# An antibody Fv against a methyltransferase DNA-binding domain

The target was a bacterial methylated-DNA-[protein]-cysteine S-methyltransferase DNA binding domain-containing protein.

Target sequence: MSIESSPVPLNKTARIEAIIALIPAGRVVSYGQVADLAGLPGRARLVGKVLRETDKVLPWHRVLGAAGTISLPKGSPSFAEQTGRLQREGVVVIGGRVRMKEWQWQPDLAELLFLLPF

Starting Fv, numbered sequentially along each chain: VH: EVQLLESGGGLVQPGGSLRLSCAASGFISRRAAMSWVRQAPGKGLEWVSSISGDGDFTYYADSVKGRFTISRDNSKNTLYLQMNSLRAEDTAVYYCARSLDYSPMDDWGMGVWGQGTTVTVSS VL: QAVLTQPASLSASPGASASLTCTLRSGINVGDEIIYWYQQKPGSPPQYLLRYYSDSDKQQGSGVPSRFSGSKDASANAGILLISGLQSEDEADYYCMIFHNSAFVFGGGTKLTVL

Modelled complex:
Amino acid sequence: MSIESSPVPLNKTARIEAIIALIPAGRVVSYGQVADLAGLPGRARLVGKVLRETDKVLPWHRVLGAAGTISLPKGSPSFAEQTGRLQREGVVVIGGRVRMKEWQWQPDLAELLFLLPF
Amino acid sequence: EVQLLESGGGLVQPGGSLRLSCAASGFISRRAAMSWVRQAPGKGLEWVSSISGDGDFTYYADSVKGRFTISRDNSKNTLYLQMNSLRAEDTAVYYCARSLDYSPMDDWGMGVWGQGTTVTVSS
Amino acid sequence: QAVLTQPASLSASPGASASLTCTLRSGINVGDEIIYWYQQKPGSPPQYLLRYYSDSDKQQGSGVPSRFSGSKDASANAGILLISGLQSEDEADYYCMIFHNSAFVFGGGTKLTVL
């Protein structure tokens, strides 16, 4: 067995945080995709809760609702901030929406498993 | 419990400068947005400026653009307002405020308020 | 034209209800806005009361009694703060606020007197 022959499994929060930390600049994911990559299928609402409660600095702006929507009220500063952060990374945002076919992160799963601490 | 304490107010001549500080105590996330709001004597509330948790996004009222700079030092849990080219109409109590929750995904609405610091720009 | 308009004053009796309005300028749709409400008593900083976007997206401030509630009147293009069961300590200045054109904007405030 390796030095980490049986690493302590990360809790659900830490797994979600680890996935989000790996999203590259200029790419986006849905809440459901983050949950799937974290081994927590069906837990998209948990991803949102983690982002609201985390003390870590994460690229939260790269996480979108289903169909590429910014899930924040259009009249909010947070909507404007998410839009602006995505635009700085070159992501096209039109009407509060990102075209997922063009911008969705498509990680190589083998490479992803190599990078994850869990 | 989060507490906010403003300092750096005082009397200054028109054209002068001041730097306000807002020290946060208790749990304050470096993810929470922060704001300055002012209130002239006998008048209503006027928003001055807001800054994102990481400091990368800033907004300013038109009345202060180009003269005031909001910044934060998250290692010291401190918010700053650099005020240059001060005018008589900048005379007010300046309040520091933190967003409603610790998350950058929540709105930047002012949920926790300090006690204020008074800036007087002499005539 | 002011972005937000509030009546300067409003009076109501103890135990009654007060409905404080925050009317948005033509061209700004209240349905798209988060309406924030603040209370300020003389000599004190403002205190957050609540925010209202929709019945499914609203938030009451910590320690704020449930007799304070927010809503919208789409036909009047206005945010509404309802205070039921008025108590003497509800006498204060009340401000609404929105985020519009990359800026927070406060209304002029309503002085509520409880007689």

All structures and binding changes came from computational prediction, not measurement.

## VL CDR3 and the heavy-chain loops

The first variant combined VH D54Q and VL F99E. VH Asp54 had formed a salt bridge with target Arg85, close to Glu81, while VL Phe99 lay against target Ser76 and Pro77. Following these changes, the complex was predicted to be far less stable. No reliable pose emerged, though placing a charge against a proline ring may have contributed.

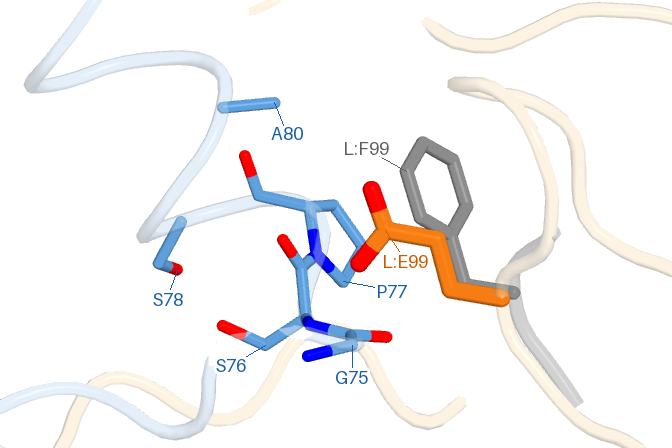
VL F99E overlaid on the earlier pose near target Ser76 and Pro77, with the old side chain gray, the new one orange and target residues blue. Only one of the repeated predictions is pictured each time, with dashes for its possible hydrogen bonds; the discussion ignores those that don't recur across predictions.

Next came VH G53R and D106G. VH Gly53 had no lasting contact, and the VH Asp106 backbone hydrogen-bonded to target Ser78. Predicted binding improved greatly, making this variant the incumbent, or best design so far. VH Arg53 reached the backbone of target Lys56, VH Gly106 kept the Ser78 bond, and VH Tyr59 gained one to the target Pro77 backbone. Arginine's reach, the removal of an unneeded carboxylate, or both may have helped.

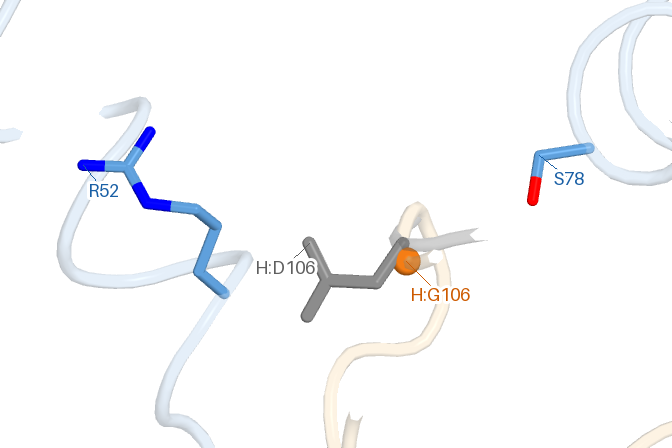
VH D106G beside target Arg52 and Ser78.

VH S103D and VL F99W altered a serine resting on target Arg52 and the ring on target Ser76 and Pro77. The result was modelled as a far looser binder than the incumbent. The aspartate made no salt bridge with Arg52, and the tryptophan spread onto target Gly75. VH Tyr59 lost its hydrogen bonds, suggesting a shifted fit.

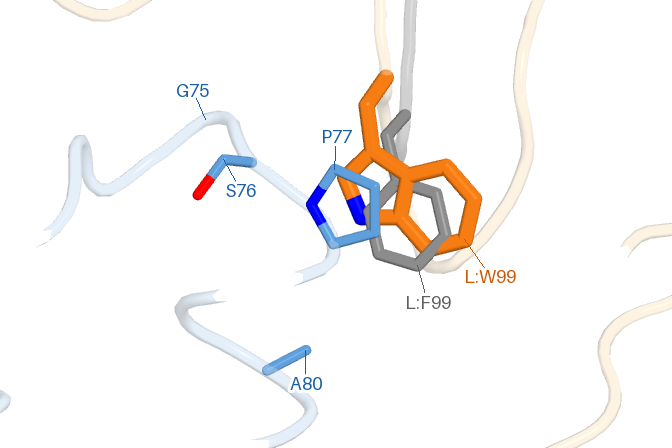
VL F99W beside target Gly75, Ser76 and Pro77.

VH R53G replaced the arginine bonded to target Lys56, while VH L100H changed a residue with no steady contact. Introducing the pair lowered predicted affinity. Neither new residue engaged the target, which fitted a useful role for the arginine, although the histidine could also have mattered.

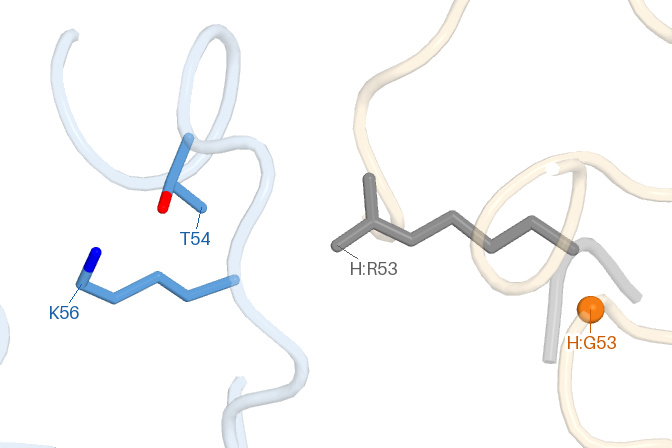
VH R53G beside target Thr54 and Lys56.

## The aromatic contacts of VH CDR2 and VL CDR3

VH F57Y was paired with VL I34V. VH Phe57 had covered Ala80, Glu81, Gly84, Arg85 and Arg88 along a target helix, and VL Ile34 touched target Pro73. The computed verdict on binding was unfavorable. The valine kept its contact, while the tyrosine hydrogen-bonded to Arg88 but covered less of the helix, perhaps a poor exchange.

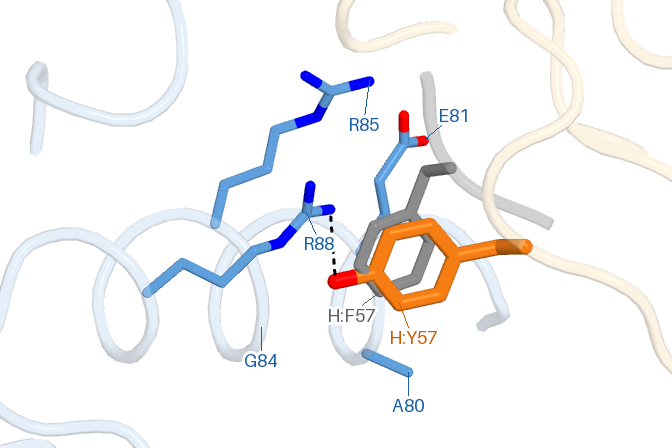
VH F57Y beside target Glu81, Arg85 and Arg88.

VL F99L alone replaced the ring lying on target Ser76 and Pro77. With it applied, binding was expected to be sharply reduced, and the Fv could not be placed with confidence. Because leucine is also hydrophobic, the position probably needed a flat aromatic face, which stacks well against proline.

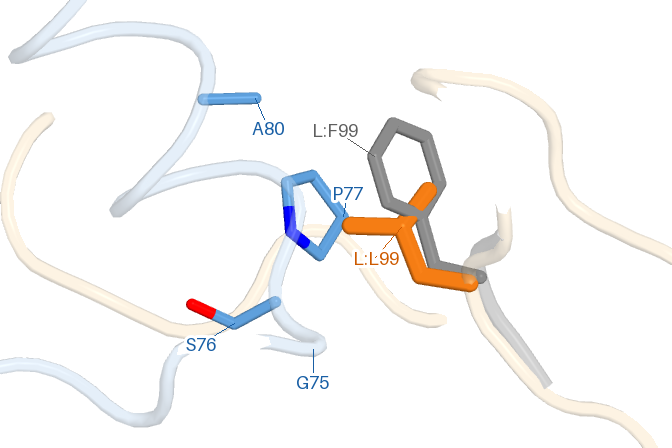
VL F99L overlaid on the earlier pose near target Ser76 and Pro77.

VL F99I changed the same ring, alongside VH S52Q at a serine hydrogen-bonded to target Arg85. Following both changes, the modelled complex was far less stable. The pose was again uncertain. Losing the ring may have been enough, so the glutamine's effect remained unknown.

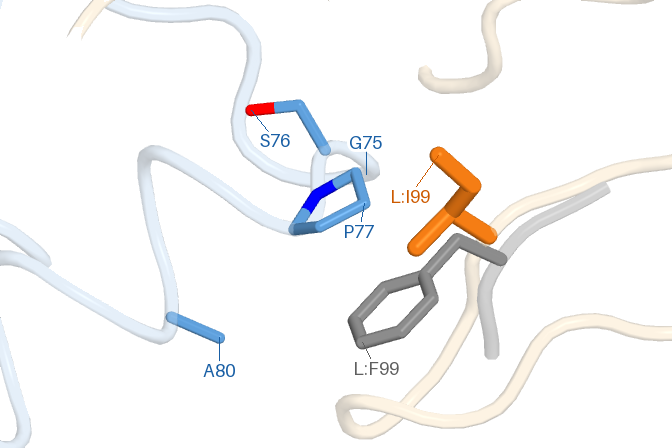
VL F99I overlaid on the earlier pose near target Ser76 and Pro77.

## VH CDR2 and VL CDR1

VH F57E replaced the ring on the target helix, and VL D32E lengthened a residue bonded backbone to backbone with target Gly75. Predicted binding worsened greatly. The Gly75 bond survived, and VH Glu57 formed a salt bridge with target Arg88 but left Ala80 and Gly84 uncovered. An exposed ion pair probably could not replace broad packing.

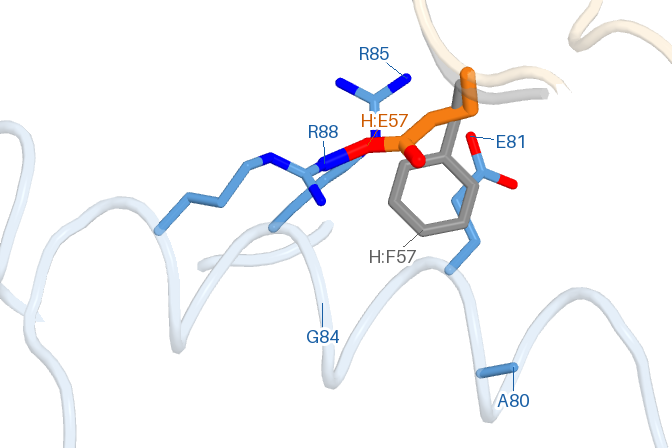
VH F57E beside target Glu81, Arg85 and Arg88.

VH Y59I came with VL D32T, again at the residue bonded to target Gly75. VH Tyr59 had touched target Ala80 and hydrogen-bonded to the Pro77 and Glu81 backbones. This variant was predicted to bind about as tightly as the incumbent, which stayed. Both positions largely disengaged, but new links from VH Arg53 to target Thr54 and VH Asp56 to target Arg85 may have compensated.

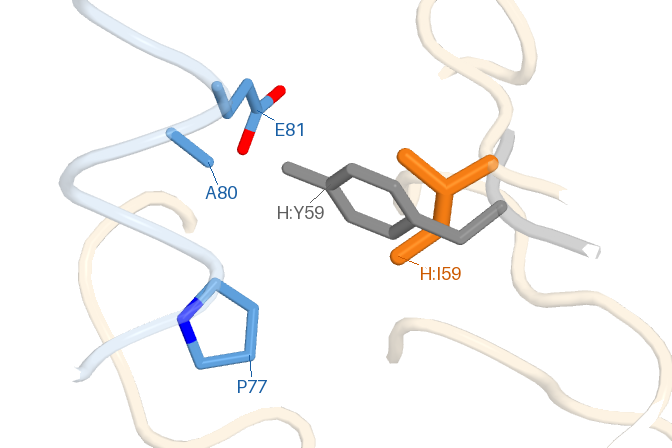
VH Y59I beside target Pro77, Ala80 and Glu81.

VL E33N neutralized a residue that only grazed target Gly75. Introducing it left computed affinity about the same, and it was not kept. The asparagine made no steady contact, suggesting a peripheral position.

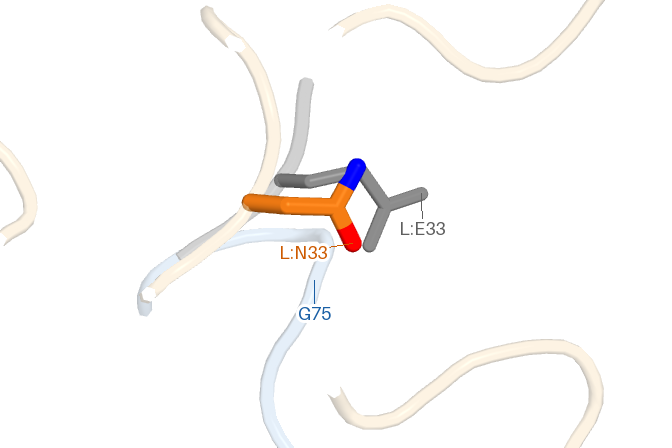
VL E33N beside target Gly75.

VH F57Y was then tried alone, adding a hydroxyl to the ring on the target helix. The predicted verdict was strongly unfavorable. The tyrosine bonded to the target Arg85 backbone but again lost Ala80 and Gly84, so accommodating the hydroxyl probably displaced the ring. VL I34V may have softened this loss in the earlier pairing.

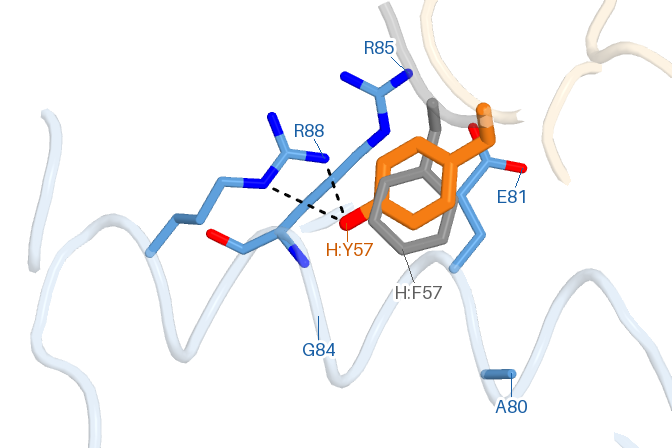
VH F57Y beside target Ala80, Gly84 and Arg85.

## VH CDR3 and its neighboring loops

VH G111E changed a residue without steady target contact, and VL D57N one that brushed target Pro73. With both applied, predicted binding was enhanced, and this variant became the incumbent. The contacts stayed the same and did not explain the gain.

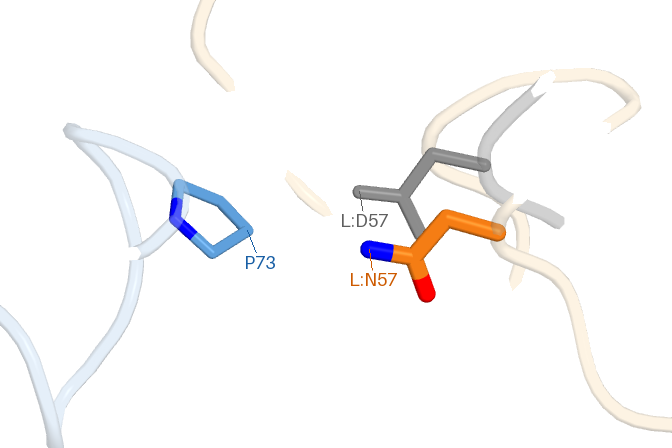
VL D57N beside target Pro73.

VH M105W and VL F99W enlarged two side chains. VH Met105 had nestled against target Leu51, Arg52 and Trp60, and VL Phe99 against target Ser76, Pro77 and Ala80. Following these changes, the computed complex was less stable. VH Trp105 additionally reached target Leu72, while VL Trp99 traded Ala80 for Gly75. As in the earlier F99W variant, VH Tyr59 lost its hydrogen bonds, hinting that bulk disturbed the fit.

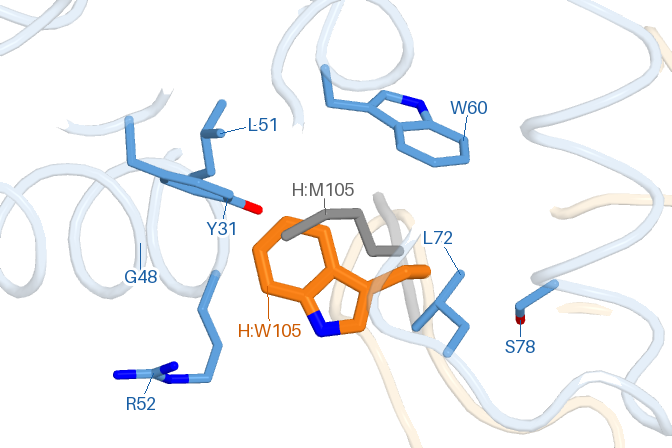
VH M105W beside target Leu51, Arg52, Trp60 and Leu72.

VH D54P and P104M replaced an aspartate paired with target Arg85 and a proline resting on target Trp60. Modelled binding worsened. The methionine extended to target Val57 and Leu58, but the salt bridge disappeared. Since proline restricts the backbone, adding one and removing another may also have reshaped both loops.

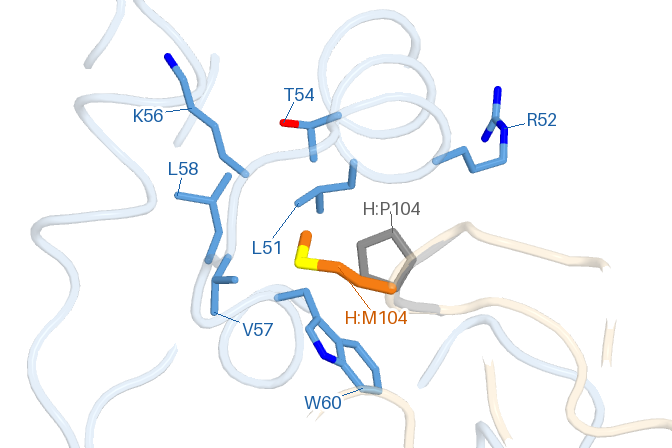
VH P104M beside target Val57, Leu58 and Trp60.

## VH CDR2 against the target helix

VH S52T and F57L came together. The serine had only skimmed target Glu81 and Arg85, while the phenylalanine covered both, plus Gly84 and Arg88. The result was a looser predicted binder than the incumbent. The threonine stayed marginal and the leucine lost Gly84 and Arg88, again suggesting that coverage of the helix mattered.

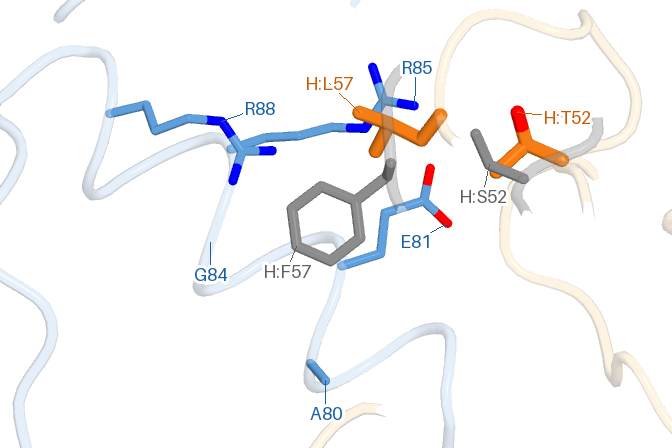
VH F57L and S52T beside target Glu81, Arg85 and Arg88.

VH S52T alone changed the same lightly engaged serine. Introducing it lowered expected affinity. The threonine pressed against target Glu81 while VH Phe57 lost that contact, so the added methyl group may have crowded the ring.

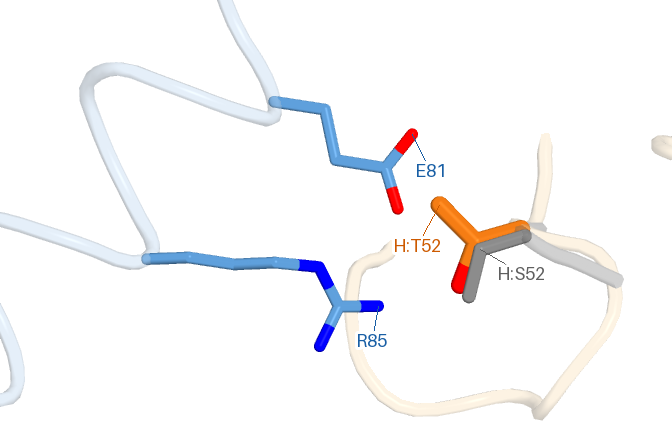
VH S52T beside target Glu81 and Arg85.

VH S52N put an amide in place of that serine's hydroxyl, near target Glu81 and Arg85. The computed verdict was favorable, and this variant became the incumbent. The asparagine hydrogen-bonded to Glu81, and VH Arg30, Arg31 and Arg53 gained polar contacts with the target loop at Thr54 and Asp55. These apparently outweighed losses that included the VH Asp54 salt bridge. Asparagine probably offered reach without threonine's branching near the backbone.

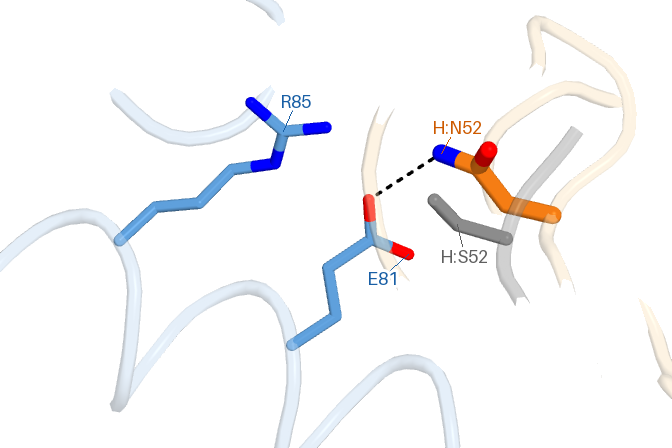
VH S52N beside target Glu81 and Arg85.

## The whole interface

The best design carried VH S52N, G53R, D106G and G111E with VL D57N. It had a confidently modelled interface and was predicted to bind far better than the start.

Final sequence: VH: EVQLLESGGGLVQPGGSLRLSCAASGFISRRAAMSWVRQAPGKGLEWVSSINRDGDFTYYADSVKGRFTISRDNSKNTLYLQMNSLRAEDTAVYYCARSLDYSPMGDWGMEVWGQGTTVTVSS VL: QAVLTQPASLSASPGASASLTCTLRSGINVGDEIIYWYQQKPGSPPQYLLRYYSDSNKQQGSGVPSRFSGSKDASANAGILLISGLQSEDEADYYCMIFHNSAFVFGGGTKLTVL

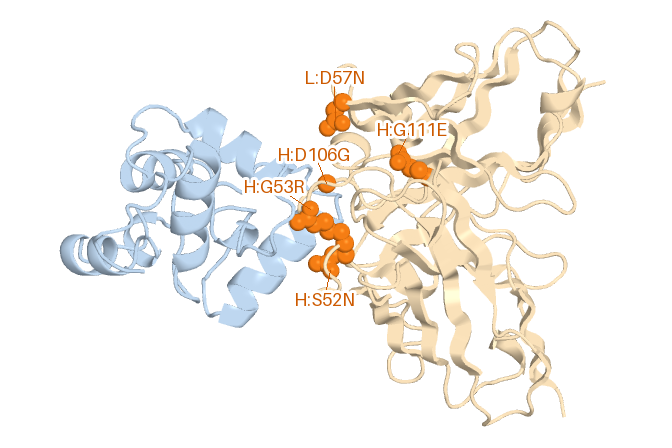
The final complex, with the target pale blue, the binder pale orange and side chains that differ from the start as orange spheres.

The predictions favored phenylalanine at two positions: VL 99 on target Ser76 and Pro77, and VH 57 along the target helix from Glu81 to Arg88. Every variant replacing either fared worse, whether the substitute was aliphatic, acidic or another aromatic. They also favored asparagine at VH 52, bonded to target Glu81. VH Arg53, reaching the target backbone, was favored together with VH Gly106, and VH Glu111 together with VL Asn57.

The preferred design kept hydrophobic VH Pro104 and Met105 on target Trp60, while VH 59, VL 32 and VL 33 appeared more tolerant. The predictions argued against threonine at VH 52, and against giving up well-seated rings for extra bulk or a new salt bridge.